# Fitting a minibinder to an isochorismatase surface

How can a small protein cover greasy side chains while also satisfying the polar backbone beside them? This site on an isochorismatase from Vallitalea poses both problems, with a partly hydrophobic helix lying next to a strand and loops that offer hydrogen bonds.

The target sequence is: MKRAYLLIDYVYDFIDDQGVLSLGKRGQAIRPNILKVINDIKEKDETLYVCNDNHEKESYNYSPESKLFPLHCNKKGSKLAIDEELFSQIMPKRTYNISKVMYSSFNGTVLNLVLQQQGIRELVLMGVCTDICVLHTAIDAYNLGYEITVISDCCCGLTDEGHQFAINHFRNTLGANIITSKDI

The 91-residue starting binder is: MIFRVQTALLDKDGDVTEIDQYLVDKKSVKEALKEALKIAKKKPKGGVLIHVSDPNGFGSFDFDDDFDDLDFDDFDDLNIIIDENQRRYNR

The predicted pose of the binder on its target:
């Protein structure tokens, strides 16, 4: 089954200590696992989509999200939270950036079109938050007919309880395969 | 009106070569699409996949009449596929 990997919202504003909505050390703790997986994708000659939240200052206050969160993931805040030189060394040949403006990586993007164009049938999910953007992306993937795998030690929830709820939902309600970075 | 246009360029084998996004201030979806394709500065051999929305990702624009009458003189041989109630544009 042809598959692609999604790295969701692993960006400065959610991961760096100075990020607007930082997860702090919990979000930082999964980085080594994510780096391992990225390199494994490269070695398998498979495809990686980097799906980064990216809001515009002038319009953000008209979005539903602005009722819950201050402006975030604008410019620097939307940059991948992996050292640029290191990423360039480990990134797969087929690595694409999807700029997104909603929780799901599908809403407002070409993602479904490019996945369909490439004959992709399975999505392997990682990133943050397990119970927000990863959850919304997984639900959309399910409703679009994709097989779903989630790398649980490459995900971090808004809380540990939210993370565990989302993992259980993926497994029990979406029929997702739940693995760890060691299983790649 | 400010439109958000995301494009994915395809090579002759149908593989994605690059994905970009543009904010363009135009009077219509048609004009926003033309400007985004002009900014891309490439003529992809396999066509282009496109999503058009407002800056927050909502695609509530009426595309039907505008796309049926589209004249993309600079893009006549370009296969264009547009998502979310948008029509495939192939000239």
């Amino acid at each position: 089954m042809k598959r692609a990997y999604l790295l969701i919202d692993y960006v400065y504003d959610f991961i760096d200590d100075q990020g607007v909505l930082s997860l702090g050390k919990r979000g930082q703790a999964i980085r080594p696992n994510i780096l391992k997986v990225i390199n494994d994708i490269k070695e398998k000659d498979e495809t990686l989509y980097v799906c980064n939240d990216n809001h515009e200052k002038e319009s953000y206050n008209y979005s539903p999200e602005s009722k819950l969160f201050p402006l975030h993931c604008n410019k620097k805040g939307s940059k991948l939270a992996i050292d640029e030189e290191l990423f360039s060394q480990i990134m797969p040949k087929r690595t694409y950036n999807i700029s997104k403006v909603m929780y799901s990586s599908f809403n407002g993007t070409v993602l479904n079109l490019v996945l369909q164009q490439q004959g992709i049938r399975e999505l392997v999910l990682m990133g943050v938050c397990t119970d927000i953007c990863v959850l919304h992306t997984a639900i959309d993937a399910y409703n679009l007919g994709y097989e779903i795998t989630v790398i649980s030690d490459c995900c971090c929830g808004l809380t540990d309880e939210g993370h565990q709820f989302a993992i259980n939902h993926f497994r029990n309600t979406l029929g997702a395969n739940i693995i760890t970075s060691k299983d790649i | 009106m400010i439109f958000r246009v995301q494009t994915a360029l395809l090579d002759k084998d149908g593989d994605v070569t690059e994905i970009d996004q543009y904010l363009v201030d135009k009077k219509s979806v048609k004009e926003a699409l033309k400007e985004a394709l002009k900014i891309a500065k490439k003529k992809p051999k396999g066509g282009v996949l496109i999503h058009v929305s407002d800056p927050n990702g909502f695609g509530s624009f009426d595309f039907d009449d505008d796309f049926d009458d589209l004249d993309f003189d600079d893009f006549d041989d370009l296969n264009i596929i547009i998502d979310e109630n948008q029509r495939r544009y192939n000239r």

All structures and binding effects here are a prediction model's plausible guesses, and none is measured. Each round applies three mutations together to the working design, the best binder so far, so no mutation is judged alone.

## The helix and its neighbouring strand

What happens with the loop mutations Asp15Gly and Gly57Ala, plus Leu49Ala in strand 3? The variant ranks lower in the prediction, and the starting design stays. Leu49 spans the target's helix residues Leu113, Val114 and Gln117, whereas alanine reaches only Leu113. The binder's Gly14 also loses its backbone hydrogen bonds to the target's Gln117 and Gln118. Poorer coverage of the helix is a likely cost.

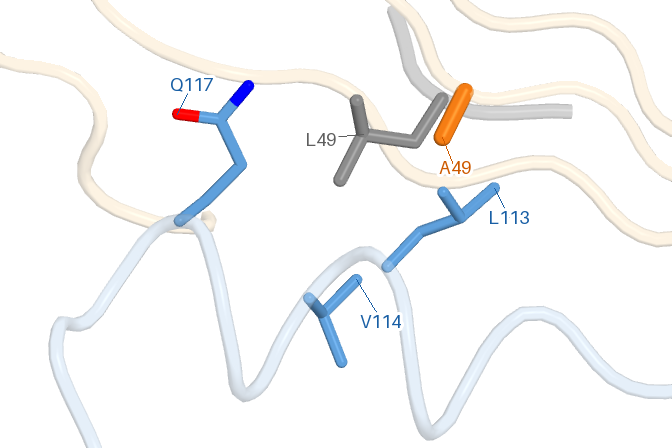
Leu49Ala beside the target's Leu113, Val114 and Gln117, with the old side chain gray, the new one orange and target residues blue. Only one of the repeated predictions is pictured each time, with dashes for its possible hydrogen bonds; a bond that most other predictions lack is treated as absent in the text.

How do Arg4Gln in strand 1 and Leu49Lys and Ile50Leu in strand 3 fare? They bring a large predicted loss, with no reliable pose to inspect. Arg4 normally hydrogen-bonds to the target backbone at Ser99 and Gly108 and rests against Val101. Glutamine may be too short for this, while lysine would bring charge to a largely hydrophobic patch.

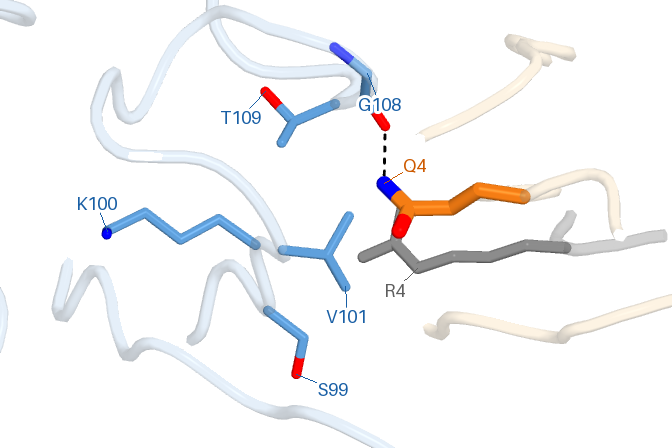
Arg4Gln near the target's Ser99, Val101 and Gly108.

What about the loop mutations Asp15Trp and Val16Pro, with Ile82Val in strand 4? The predicted effect is negative. Where aspartate only grazes the target's Gln118, tryptophan lies against it and against Lys2, Arg94 and Tyr96. Proline, however, has no backbone NH, and Val16's backbone hydrogen bond to the target's Tyr96 disappears. That may outweigh the added surface.

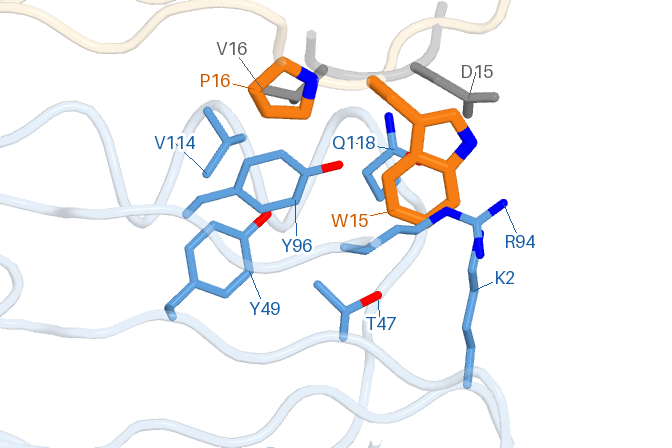
Val16Pro and Asp15Trp near the target's Lys2, Arg94, Tyr96, Val114 and Gln118.

Where do Leu10Thr in strand 1, Asp15Met and Ile19Trp in strand 2 lead? This combination comes out behind in the prediction. Threonine gives up Leu10's contact with the target's Gln117, which methionine now touches. Tryptophan keeps Ile19's target partners, Tyr96, Ile98 and Val110, and adds Tyr49, Val114 and a backbone bond at Asn97. But the binder shifts, perhaps to accommodate the ring, and Arg4 and Gln6 lose hydrogen bonds to the target backbone.

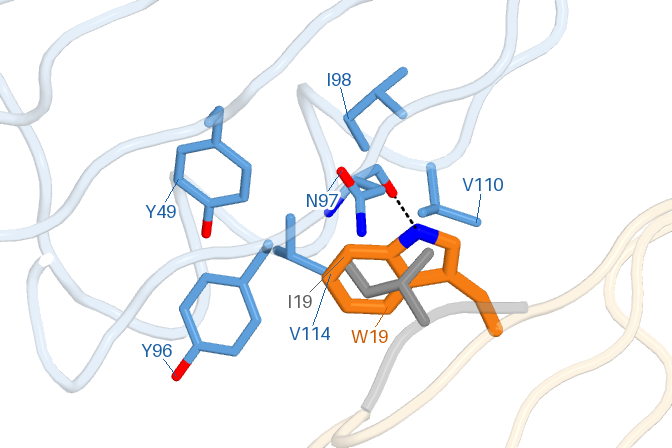
Ile19Trp among the target's Tyr49, Tyr96, Asn97, Ile98, Val110 and Val114.

## The backbone around target Ser99 and Gly108

What follows from Arg4Met, Leu10Ile and Ile50Val? Together they are predicted to destabilize the complex. Isoleucine still meets the target's Gln117, and position 50 remains peripheral. Methionine, whose side chain cannot donate hydrogen bonds, makes no lasting target contact, so losing arginine's two backbone bonds is the most plausible cause.

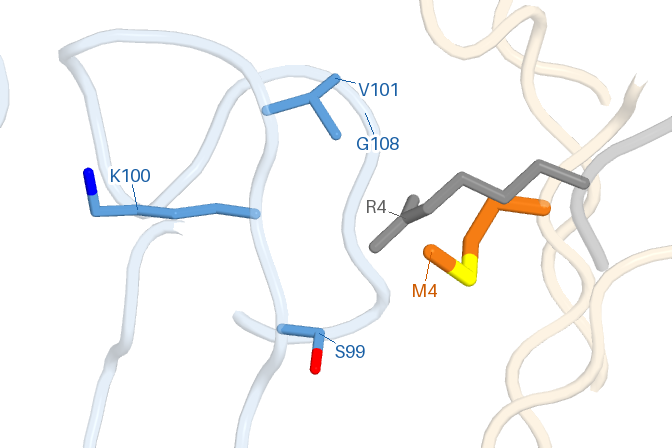
Arg4Met beside the target's Ser99, Val101 and Gly108.

How does the binder respond to Gln6Ile in strand 1, Ile19Leu and the loop mutation Asn56Glu? The predicted loss is large, and the model cannot place it confidently. Gln6 ordinarily bonds to the target backbone at Ser99 and Val110, and Asn56 to that at Ser59. Isoleucine offers no polar group, and glutamate lacks asparagine's donor, so either could leave backbone unsatisfied.

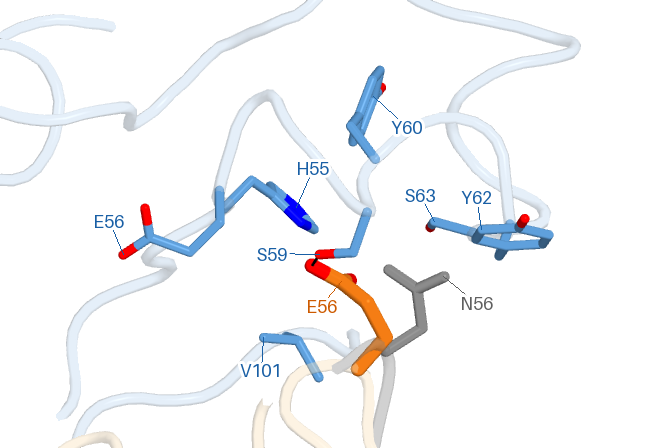
The binder's Asn56Glu near the target's Glu56, Ser59 and Ser63.

What do Gln6Glu, Val16Leu and Leu23Phe in strand 2 do? The variant ranks far lower in the prediction. Glutamate keeps the bond to the target's Val110 but loses the one to Ser99, suggesting that glutamine's ability to both donate and accept matters. Leu16 trades the target's Gln118 for Tyr49, while Phe23 still lies against the target's Glu56. The binder's Asn56 also lets go of the target's Ser59.

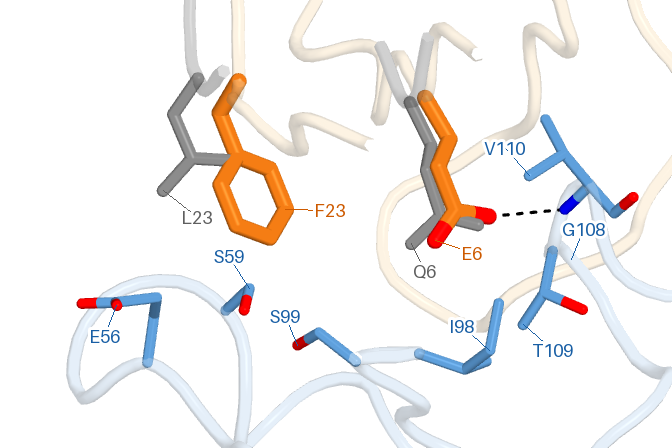
Gln6Glu and Leu23Phe with the target's Glu56, Ser99, Thr109 and Val110.

## The central strands

What is the effect of Thr17Leu in strand 2, with Leu49Asn and His51Glu in strand 3? It is a predicted loss. Glutamate keeps histidine's contacts with the target's Gly108 and Thr109, and Leu17 finds no steady partner. Asn49 gains a hydrogen bond to the target's Gln117 but leaves Val114, and the binder's Gly14 again loses both bonds. A polar group seems a poor exchange for leucine's coverage.

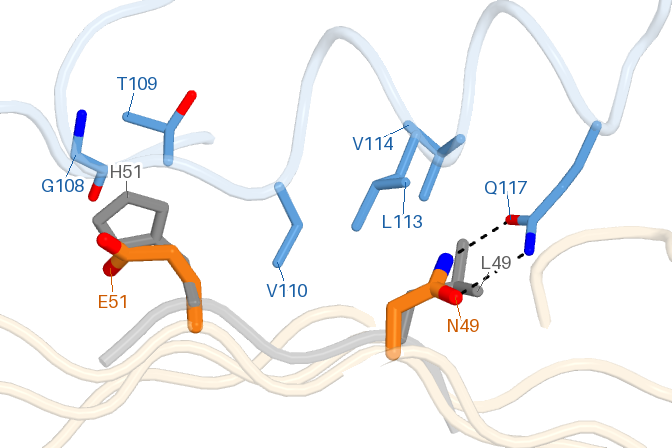
Leu49Asn and His51Glu beside the target's Gly108, Thr109, Leu113, Val114 and Gln117.

What happens with Gln21Glu and Lys26Ala in strand 2, plus His51Asn? The trio comes out ahead in the prediction and becomes the working design. Asn51 retains the target's Gly108 and Thr109 and adds Val110, so a compact, neutral amide may fit better than the ring. Glu21 loosens its contact with the target's Ser99, and position 26 stays off the interface. The credit cannot be divided among them.

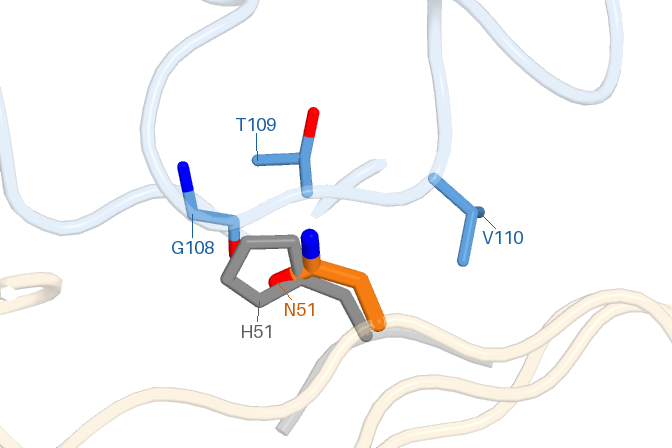
His51Asn against the target's Gly108, Thr109 and Val110.

How does this design take Arg4Met, Val16Leu and Glu21Asn? The predicted effect is strongly negative, and no dependable pose emerges. Glu21 only brushes the target's Ser99, so suspicion falls on removing arginine's donors and enlarging Val16, which nestles against the target's Tyr96, Val114 and Gln118.

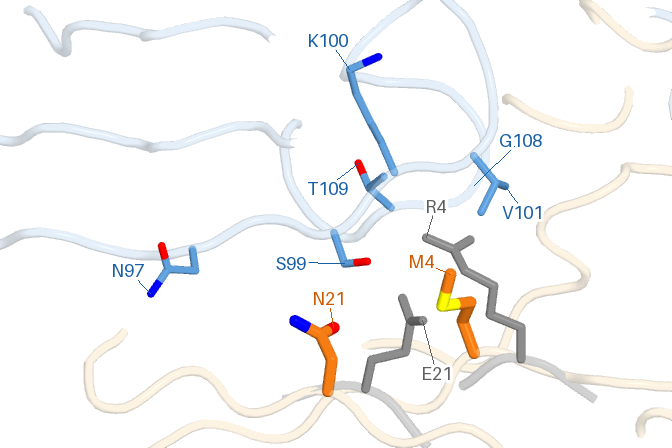
Arg4Met and Glu21Asn near the target's Ser99, Val101 and Gly108, with the variant laid onto the earlier design's pose.

What comes of Val16Phe, Ile19Leu and Ile50Phe? They are predicted to destabilize the complex severely, leaving its arrangement uncertain. Val16 and Ile19 both lean on the target's Tyr96, and both branch close to their backbone, a shape that phenylalanine and leucine lack. Ile50 scarcely reaches the target, so a ring there might instead disturb the binder's own packing.

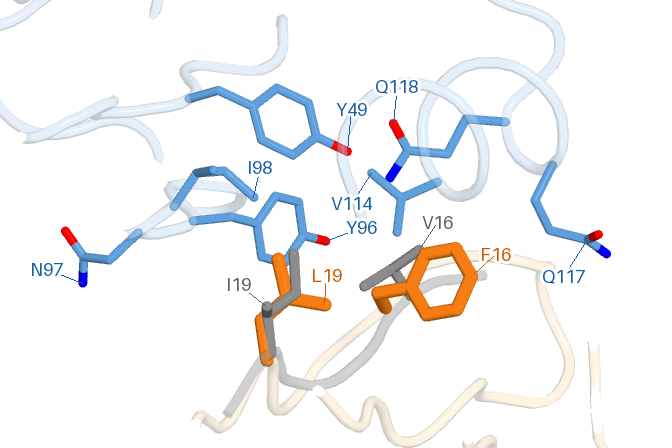
Ile19Leu and Val16Phe near the target's Tyr96, Ile98, Val114 and Gln118.

And Gln6Val, Ile19Leu and the loop mutation Pro55Val? This variant falls far behind in the prediction, also without a trustworthy pose. Valine cannot make Gln6's hydrogen bonds, and replacing Pro55 may loosen the loop at the target's Ser59. Ile19Leu has accompanied a large predicted loss each time, though always alongside other suspects.

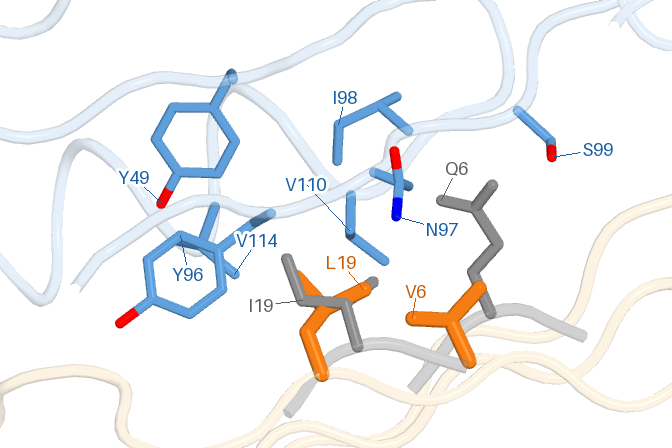
Ile19Leu and Gln6Val near the target's Tyr96, Ile98, Ser99 and Val110.

## The loops around target Ser59 and Pro64

What results from Leu23Ile, Pro55Leu and Gly57Pro? The model predicts a loss. Ile23 no longer holds the target's Glu56, and Leu55 only skims Ser59, where proline sat firmly. The binder's Asn56 loses its bond to that serine, and its Phe58 leaves the target's Met102. Moving the proline probably reshapes the loop.

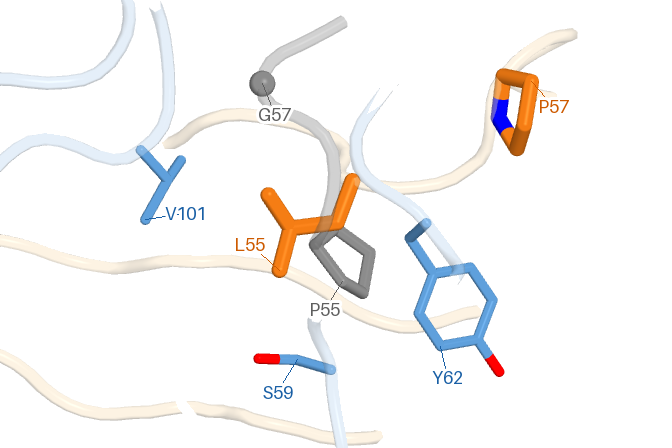
Pro55Leu and Gly57Pro near the target's Ser59, Tyr62 and Val101, with the old binder laid onto the new pose.

How do Arg4Met, Leu23Phe and Asp83Arg in strand 4 compare? They rank lower in the prediction. Met4 touches the target's Ser99 without arginine's hydrogen bonds, Phe23 drifts off the target's Glu56, and Arg83 loses aspartate's light contact with the target's Leu113. The binder's Glu21, Asn51 and Ser53 gain hydrogen bonds, but these apparently do not compensate.

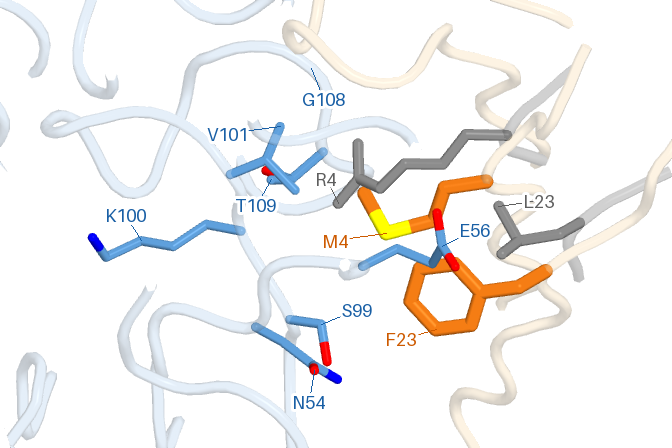
Arg4Met and Leu23Phe near the target's Asn54, Glu56, Ser99 and Gly108.

What do Ile50Val and the loop mutations Ser60Ile and Phe61Lys produce? They give a predicted gain and join the working design. Their own contacts do not explain it: position 50 still just grazes the target, and 60 and 61 make no steady contact. Elsewhere, the binder's Asn85 bonds to the target backbone at Gly108, while its Arg88 bonds to that at Tyr62 and rests on Pro64. The effect may be indirect, and Ile50Val has also appeared in a losing round.

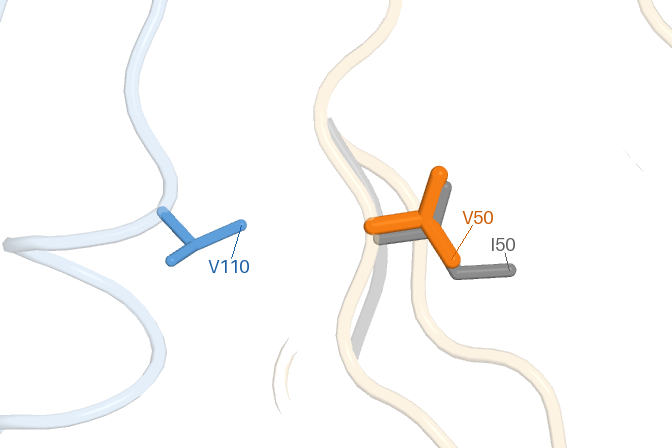
Ile50Val near the target's Val110.

## The whole interface

The best design carries Gln21Glu, Lys26Ala, Ile50Val, His51Asn, Ser60Ile and Phe61Lys. It ranks above the start, with a confidently predicted interface.

Its sequence is: MIFRVQTALLDKDGDVTEIDEYLVDAKSVKEALKEALKIAKKKPKGGVLVNVSDPNGFGIKDFDDDFDDLDFDDFDDLNIIIDENQRRYNR

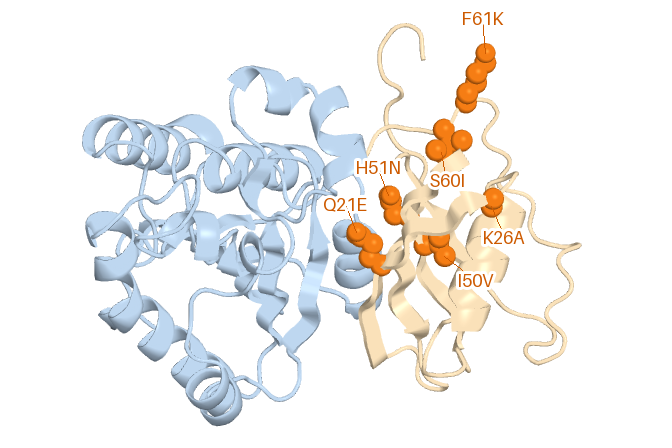
The whole final complex, with the target pale blue, the binder pale orange and side chains that differ from the start as orange spheres.

The predictions favor polar side chains that pair with the target backbone: the binder's Arg4 and Gln6 around Ser99, Gly108 and Val110, and its Asn51 at Thr109. They favor the binder's Val16 and Ile19 against the target's Tyr96, and its Leu10 and Leu49 over the helix. Toward the target's loops, they favor keeping Leu23 and the segment from Pro55 to Phe58, supported by Asn85 and Arg88.

Although no mutation is isolated, the predictions argue against removing hydrogen-bond donors at binder positions 4 and 6, changing the shape of 16 or 19, making 49 small or polar, or moving the proline at 55. Extra contact surface seems a poor trade when it costs hydrogen bonds to the target backbone.